The target was a peptidase inhibitor family I36 protein from Streptomyces.

Target sequence: MNARRKFLSVGAATVAALGATLVTAPDASARSMRGCDFPRVCFYKTQADYDAHRPTAAYKDVTSGFQKLGSRARGSVKAVNTRNDDGAIVTFANKPGTVCVQADSWWHFGSDVVTHIRIVDSPTC

Starting minibinder sequence: MLSFYNKKGNTIYEFEIGLAKIDDKKKIQGLYRIITVKDGKIIESTELLLNKKEIKEILKELKKEPLKEETGISFEEFEKELNKIKKEYQ

The predicted pose of the binder on its target:
């Protein structure tokens, strides 16, 4: 907990520079988040990929069943869902159950090895 | 996506809120990052993944030392949007 207190005690100051790229999205079809363009669900193989705004895989189809993630998506550290009305359900190799990455959001998977995706016509699955 | 950006000198501060549904329960993660940039490249980054309680604690500390200059959205706008999410996510 000390590192987190140090973060807070540093008095996190906000100064203009790179944030401008996140403030204005004048067109929904032009919306981009962490390099992921609407209407995609993007995966980031490593933290460095996420930091660089460089998705390593993307999916955009609503499907009736799960799709197996390709090698550039499997085991990704994060996913970003740019869709407005559709959630992204993912499954894992190392645990049962699913996670719904909600519309217009993201999720960090931790030690879970993500293996499949299904985009569904519901923002909260 | 709910996010808050700022930069002070060579350091970038990012605070983003992630939303998921797990076993029919709404879940929230906060991502707080401190990033050092030199010559247009990220040379160091520290990341904290925060649960709901930790998000609340960080927001309290940020209120004590409000930012002088802002990028992206203001801290007040960020807090308003987060309060909307908290109502929805309990």
């Amino acid at each position: 907990m000390n590192a987190r207190r140090k973060f807070l005690s540093v008095g996190a100051a906000t100064v203009a520079a790179l944030g401008a790229t996140l403030v204005t999205a004048p067109d929904a079809s032009a919306r981009s988040m962490r390099g992921c363009d609407f209407p995609r669900v993007c995966f980031y193989k490593t933290q460095a990929d996420y930091d660089a705004h460089r998705p390593t895989a993307a999916y955009k189809d609503v499907t009736s069943g799960f799709q197996k993630l390709g090698s550039r998506a499997r085991g990704s550290v994060k996913a970003v869902n740019t869709r407005n009305d559709d959630g992204a359900i993912v499954t894992f190799a190392n645990k049962p159950g699913t996670v719904c990455v909600q519309a217009d959001s993201w999720w960090h998977f931790g030690s879970d090895v993500v293996t499949h995706i299904r985009i569904v016509d519901s923002p909260t699955c | 996506m709910l996010s808050f950006y700022n930069k002070k000198g060579n350091t970038i501060y990012e605070f983003e809120i992630g939303l998921a549904k797990i076993d029919d329960k709404k879940k929230i993660q906060g991502l707080y990052r401190i990033i050092t940039v030199k010559d247009g490249k990220i040379i160091e980054s520290t990341e904290l993944l925060l649960n709901k309680k930790e998000i609340k604690e960080i927001l309290k500390e940020l209120k004590k030392e409000p930012l002088k200059e802002e990028t992206g959205i203001s801290f007040e706008e960020f807090e308003k949007e987060l309060n909307k999410i908290k109502k929805e996510y309990q």

All structures here were modeled, so every effect on binding is a prediction rather than a measurement.

## Mutant 1

With p.Asn6Asp and p.Leu67Phe, the binder was expected to be weaker than the starting design, which remained the current lead. Neither Asn6 in strand 1 nor Leu67 in a loop had held a steady target contact, yet the mutant could not be placed reliably. The contacts did not explain the loss.

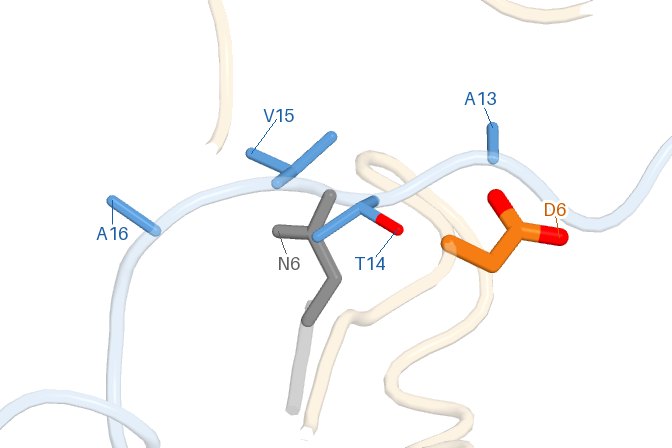
The p.Asn6Asp site near target Ala13, Thr14, Val15 and Ala16, overlaid on the earlier pose, with the old side chain gray, the new one orange and target residues blue. These views use one predicted model apiece and draw its polar contacts as dashes; the discussion ignores those that don't recur across predictions.

## Mutant 2

The mutation p.Arg33Tyr was expected to give a weaker binder. In strand 3, binder Arg33 had formed a salt bridge with target Asp51, despite lying near the like-charged target Arg34. With tyrosine, no dependable pose emerged, suggesting that the salt bridge was worth more than relief from the repulsion.

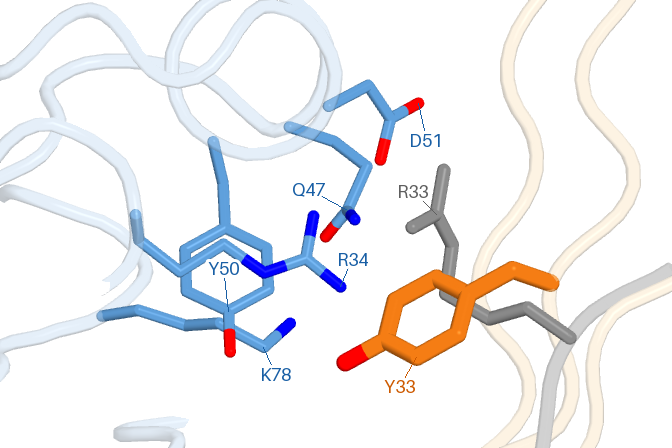
The p.Arg33Tyr site with target Arg34, Gln47, Tyr50, Asp51 and Lys78.

## Mutant 3

Combining p.Met1Lys with p.Leu62Gln was expected to weaken the binder. Met1 had rested against target Met33 and Trp106 and made a backbone hydrogen bond to target Asp104, while Leu62 in helix 1 had no lasting contact. The mutant's placement was uncertain. Lysine may have suited that nonpolar patch poorly, though neither mutation was tested alone.

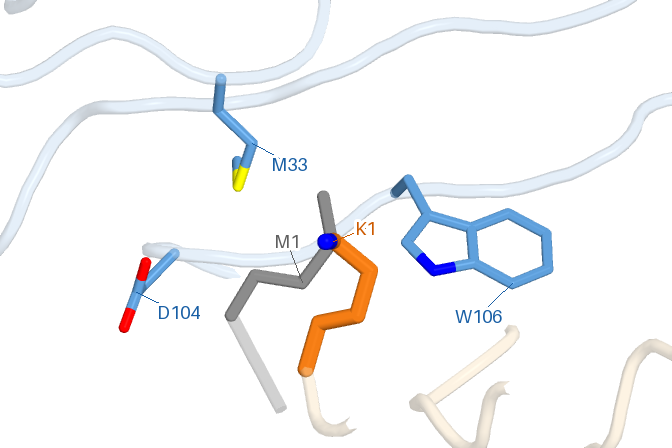
The p.Met1Lys site with target Met33, Asp104 and Trp106.

## Mutant 4

The mutant carrying p.Tyr13Met and p.Arg33Asn was expected to be a weaker binder. Tyr13 in strand 2 had only grazed target Val10, whereas neutral asparagine could not reproduce Arg33's salt bridge to target Asp51. The unresolved pose echoed mutant 2, although a contribution from position 13 could not be excluded.

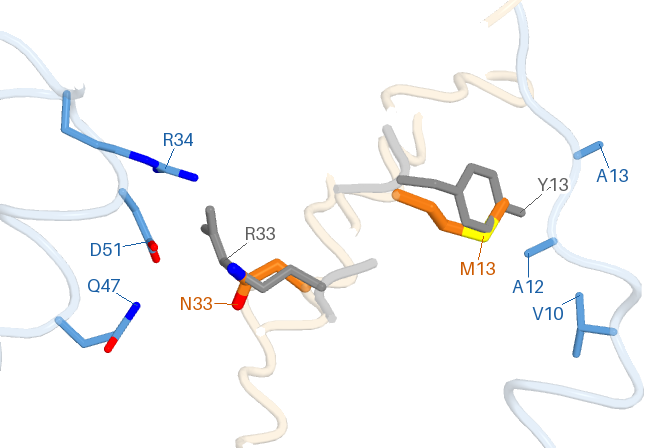
The p.Arg33Asn and p.Tyr13Met sites with target Val10, Arg34, Gln47 and Asp51.

## Mutant 5

Together, p.Ile17Val and p.Gln29Arg were expected to make a weaker binder. Ile17 in strand 2 had hydrogen-bonded to target Trp106 through its backbone, which valine could also do. Gln29 in strand 3 had lain against target Trp106 and Trp107 and hydrogen-bonded to the backbone of target His108. No reliable pose remained; the longer, charged arginine was the likelier but unproven cause.

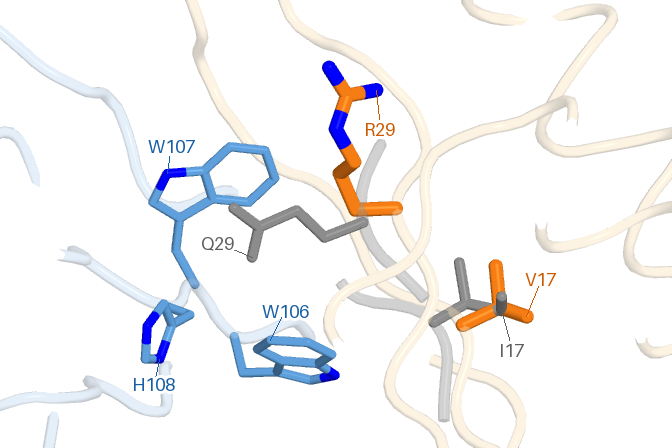
The p.Gln29Arg and p.Ile17Val sites with target Trp106, Trp107 and His108.

## Mutant 6

For p.Leu19Glu, the expectation was a weaker binder. The backbone of Leu19 in strand 2 had hydrogen-bonded to target Gln102, Ser105 and Trp106, and the residue had packed against Gln102. The glutamate mutant did not dock convincingly, perhaps because a charge was costly to shield from water beside this backbone pairing.

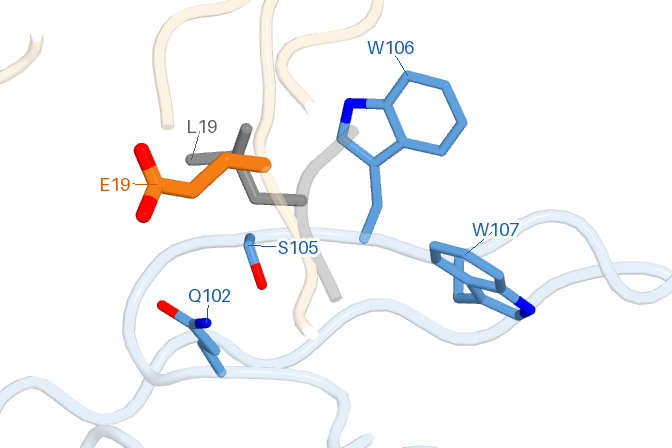
The p.Leu19Glu site with target Gln102, Ser105, Trp106 and Trp107.

## Mutant 7

Introducing p.Gly18Met was expected to yield a weaker binder. Gly18 in strand 2 had just brushed target Ser105, Trp106 and Trp107, and with methionine the binding mode became uncertain. Lacking a side chain probably let glycine bring the strand close to the target.

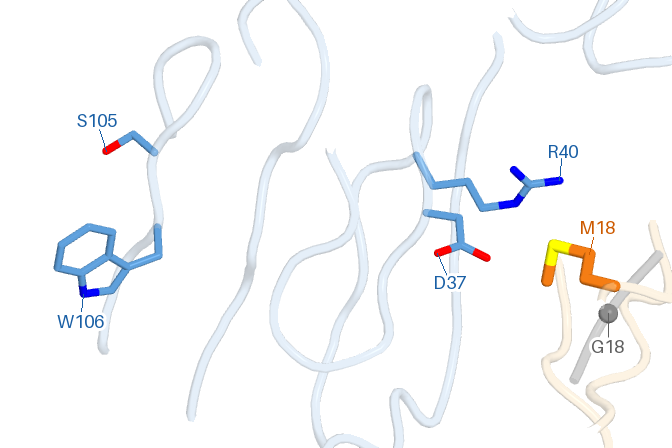
The p.Gly18Met site with target Asp37, Arg40, Ser105 and Trp106.

## Mutant 8

The p.Leu49Tyr mutant was expected to be about as strong a binder as the current lead and was not kept. Leu49 in strand 4 had packed against target Trp106 and His108. In a different pose, Tyr49 lay along target Pro55, Thr56, Ala57 and Ala58, with backbone hydrogen bonds to target Thr56 and Arg72. The new contacts apparently replaced the old without improving on them.

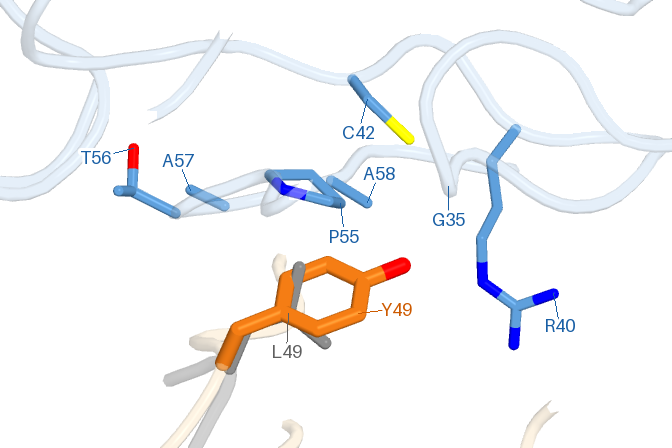
The p.Leu49Tyr site with target Pro55, Thr56, Ala57 and Ala58, with the old binder overlaid on the new pose.

## Mutant 9

Pairing p.Lys7Glu with p.Gly18Ser was expected to produce a weaker binder. Lys7 in strand 1 had no stable target partner, while Gly18 had skimmed target Ser105, Trp106 and Trp107. The model could not settle on a pose. Even serine may have been too large there, but this pair did not isolate its effect.

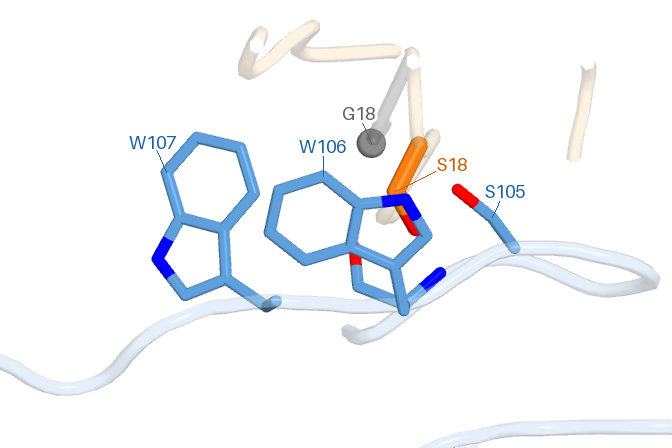
The p.Gly18Ser site with target Ser105, Trp106 and Trp107.

## Mutant 10

With p.Ala20Ser and p.Glu65Asn, a binder of comparable strength was expected, so the current lead stood. The pose shifted, and Ser20 in strand 2 kept alanine's packing against target Trp107 while adding a backbone hydrogen bond to target Gln102. Loop position 65 had no steady contact either way. Another small residue seemed acceptable at position 20.

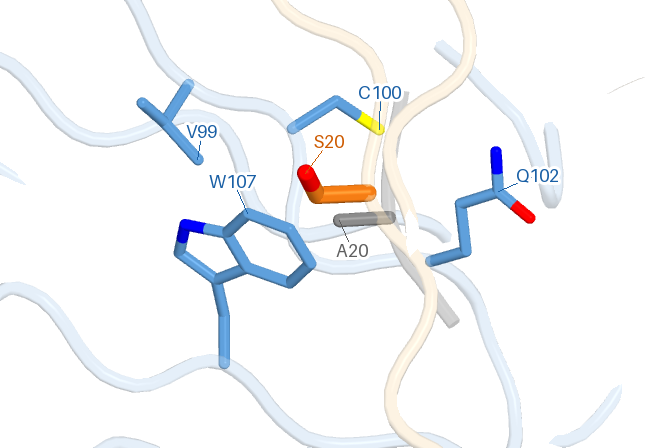
The p.Ala20Ser site with target Val99, Cys100, Gln102 and Trp107.

## Mutant 11

The mutations p.Tyr5Phe and p.Lys7Glu, both in strand 1, were expected to give a stronger binder, and this mutant became the current lead. Tyr5 had touched target Leu18, but in the shifted pose neither Phe5 nor Glu7 held a steady contact. The contacts did not explain the gain, and neither mutation could be credited alone. Glu7's presence here did cast more suspicion on Ser18 in mutant 9.

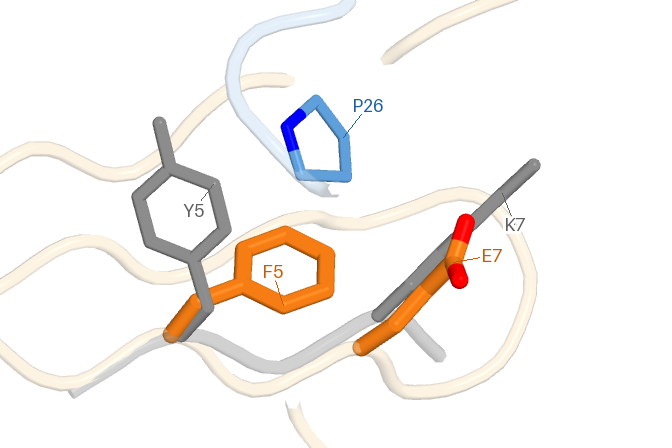
The p.Tyr5Phe and p.Lys7Glu sites near target Pro26, with the old binder overlaid on the new pose.

## Mutant 12

Made on the current lead, p.Gln29Ala was expected to be a much weaker binder. Alanine could neither match Gln29's packing against target Trp106 and Trp107 nor supply its hydrogen bond to the target His108 backbone, and no credible pose survived. Taken with mutant 5, this suggested that both glutamine's length and its amide mattered.

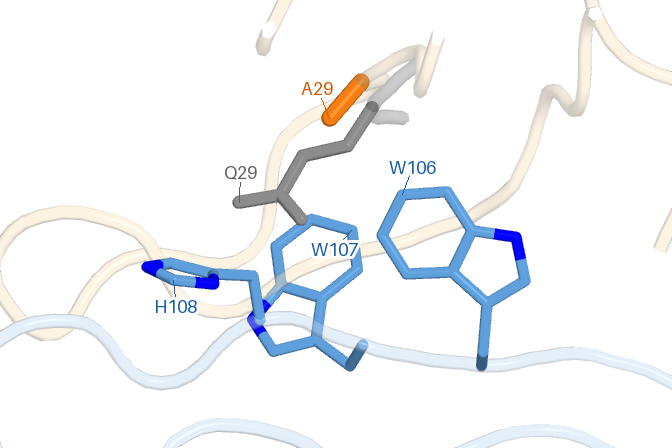
The p.Gln29Ala site with target Trp106, Trp107 and His108.

## Mutant 13

Adding p.Gly18Gln and p.Ile42His was expected to leave a far weaker binder. Gly18 had lightly touched target Ser105, Trp106 and Trp107, and Ile42 in strand 4 had no persistent contact. The mutant lacked a trustworthy pose. Crowding at position 18 again fitted the result, though histidine may have contributed.

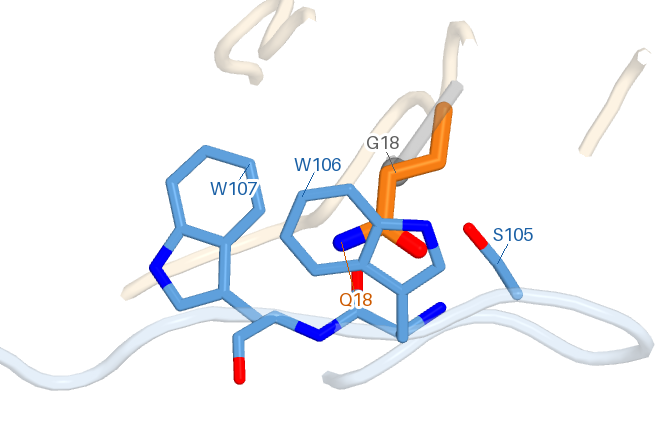
The p.Gly18Gln site with target Ser105, Trp106 and Trp107.

## Mutant 14

For p.Glu16Pro with p.Ile42Leu, a much weaker binder was expected. Glu16 in strand 2 had formed a salt bridge with target Arg34 and a hydrogen bond with target Tyr50, whereas Ile42 had no regular partner. The complex was left poorly defined. Proline removes the carboxylate and tends to disrupt strands, making it the more plausible cause, although it was not tested alone.

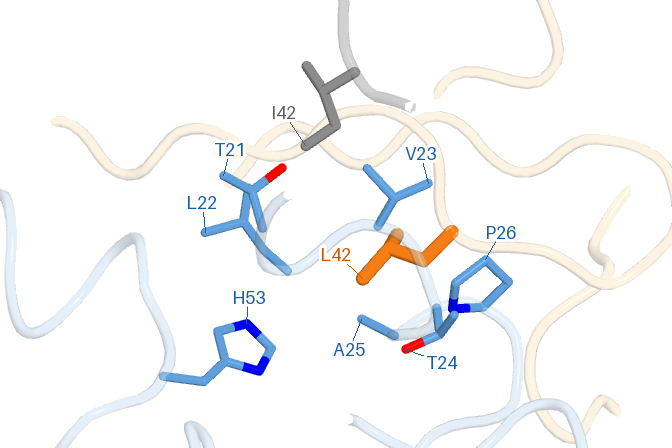
The p.Ile42Leu site near target Leu22, Val23, Thr24, Pro26 and His53, overlaid on the earlier pose.

## Mutant 15

On its own, p.Glu16Arg was expected to make a far weaker binder. It reversed the charge that had paired with target Arg34 and replaced the group that had hydrogen-bonded to target Tyr50. No firm placement was found. Both mutants at position 16 were consistent with a need for an acidic side chain.

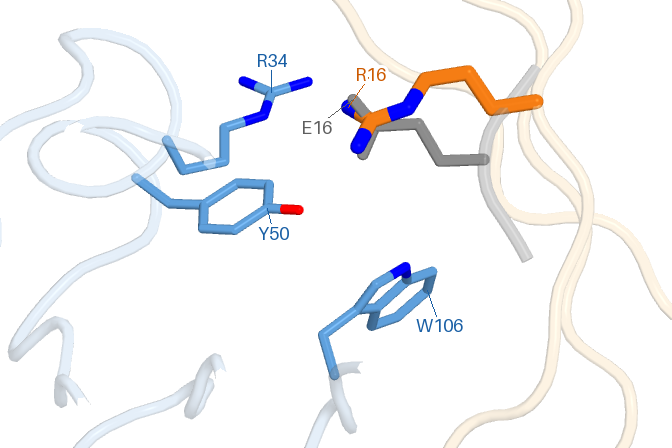
The p.Glu16Arg site with target Arg34, Tyr50 and Trp106.

## Mutant 16

The combination of p.Ile12Phe and p.Gly18Met was expected to be a much weaker binder. Ile12 in strand 2 had no steady contact, while methionine again added bulk beside target Ser105 and Trp106, and the pose was indeterminate. Mutant 7 suggested that methionine accounted for at least part of the loss.

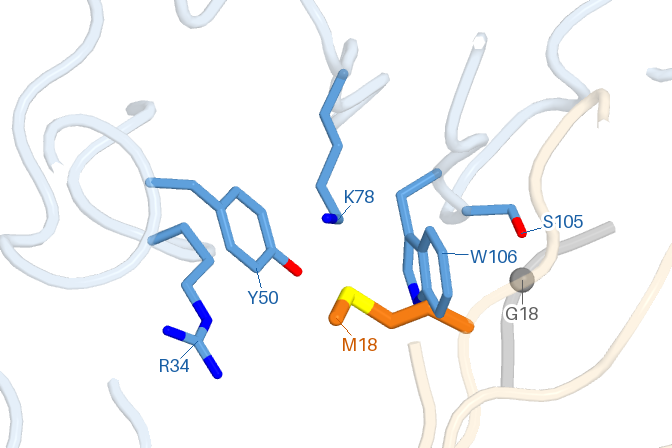
The p.Gly18Met site with target Arg34, Tyr50, Lys78, Ser105 and Trp106.

## Mutant 17

With p.Leu48Gln, the binder was expected to be stronger, and it became the current lead. Leu48 in strand 4 had packed against target Phe7 in the starting design, but that contact had already lapsed. The pose shifted, and Gln48 had no steady partner either. A polar residue may have suited an unengaged position, but no contact accounted for the gain.

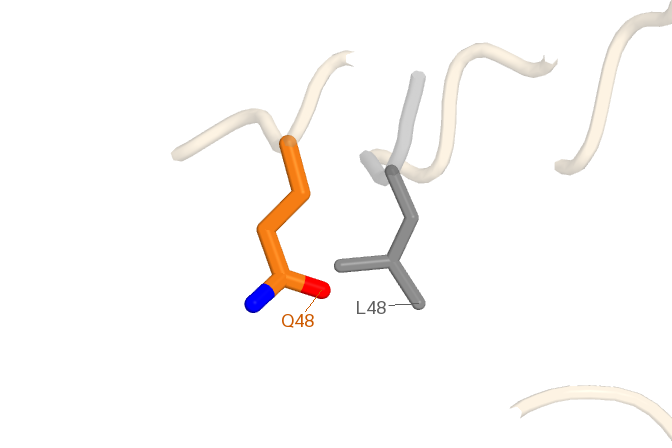
The p.Leu48Gln site, with no target residue close enough to be drawn.

## Mutant 18

The mutation p.Lys21Gln was expected to produce a stronger binder and was carried forward. Lysine and glutamine at this strand 2 position both paired backbone to backbone with target Cys100, and the pose shifted. Removing the charge may have helped, although the unchanged contact offered no direct explanation.

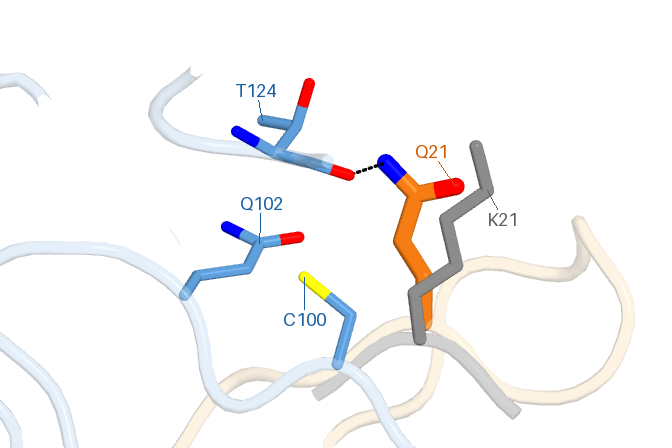
The p.Lys21Gln site with target Cys100, Gln102 and Thr124, with the old binder overlaid on the new pose.

## Mutant 19

Together, p.Ile42Thr and p.Lys86Leu were expected to give a stronger binder, which took over as the current lead. Neither position 42 in strand 4 nor position 86 in helix 2 held a steady target contact before or after, though the pose moved. Threonine suits strands and leucine suits helices, so an effect through the binder's fold was possible, but the mutations were not separated.

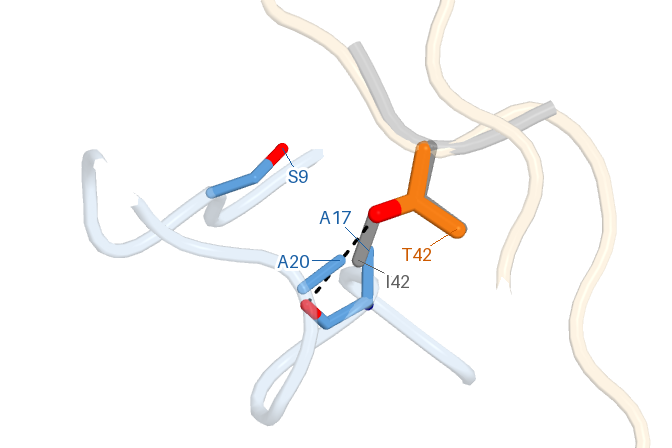
The p.Ile42Thr site near target Ser9, Ala17 and Ala20, with the old binder overlaid on the new pose.

## The overall lead

Mutant 19 was the best design, carrying p.Tyr5Phe, p.Lys7Glu, p.Lys21Gln, p.Ile42Thr, p.Leu48Gln and p.Lys86Leu. It was expected to be a much stronger binder than the start, and its interface was modeled with confidence.

Final sequence: MLSFFNEKGNTIYEFEIGLAQIDDKKKIQGLYRIITVKDGKTIESTEQLLNKKEIKEILKELKKEPLKEETGISFEEFEKELNKILKEYQ

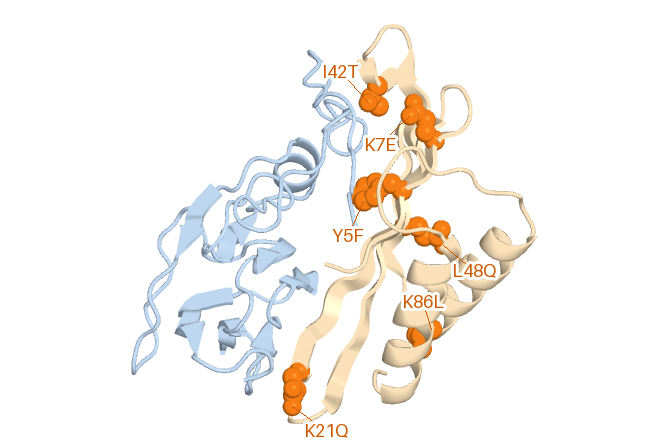
The whole final complex, with the target pale blue, the binder pale orange and side chains that differ from the start as orange spheres.

## What the target wanted

The predictions favored a binder strand that paired with the target backbone, through Leu19 with target Gln102 and Trp106 and through Gln21 with target Cys100. Along that strand they favored glycine at 18, leucine over an acid at 19, a small residue at 20 and glutamine over lysine at 21.

The target's tryptophans were the main packing surface. Binder Met1, Leu31 and Leu49 lay against Trp106, while Ala20, Ile22 and Lys27 lay against Trp107. Binder Gln29 touched both and hydrogen-bonded to the target His108 backbone. Positions 22, 27 and 31 were never varied.

The predictions also favored complementary charges: binder Glu16 facing target Arg34 and Arg5, supported by the untested Glu14, and binder Arg33 facing target Asp51. They argued against adding a side chain at 18, replacing glutamine at 29, or losing the charge at 16 or 33. The predicted gains came from keeping this core intact while changing residues that had little or no side-chain contact with the target.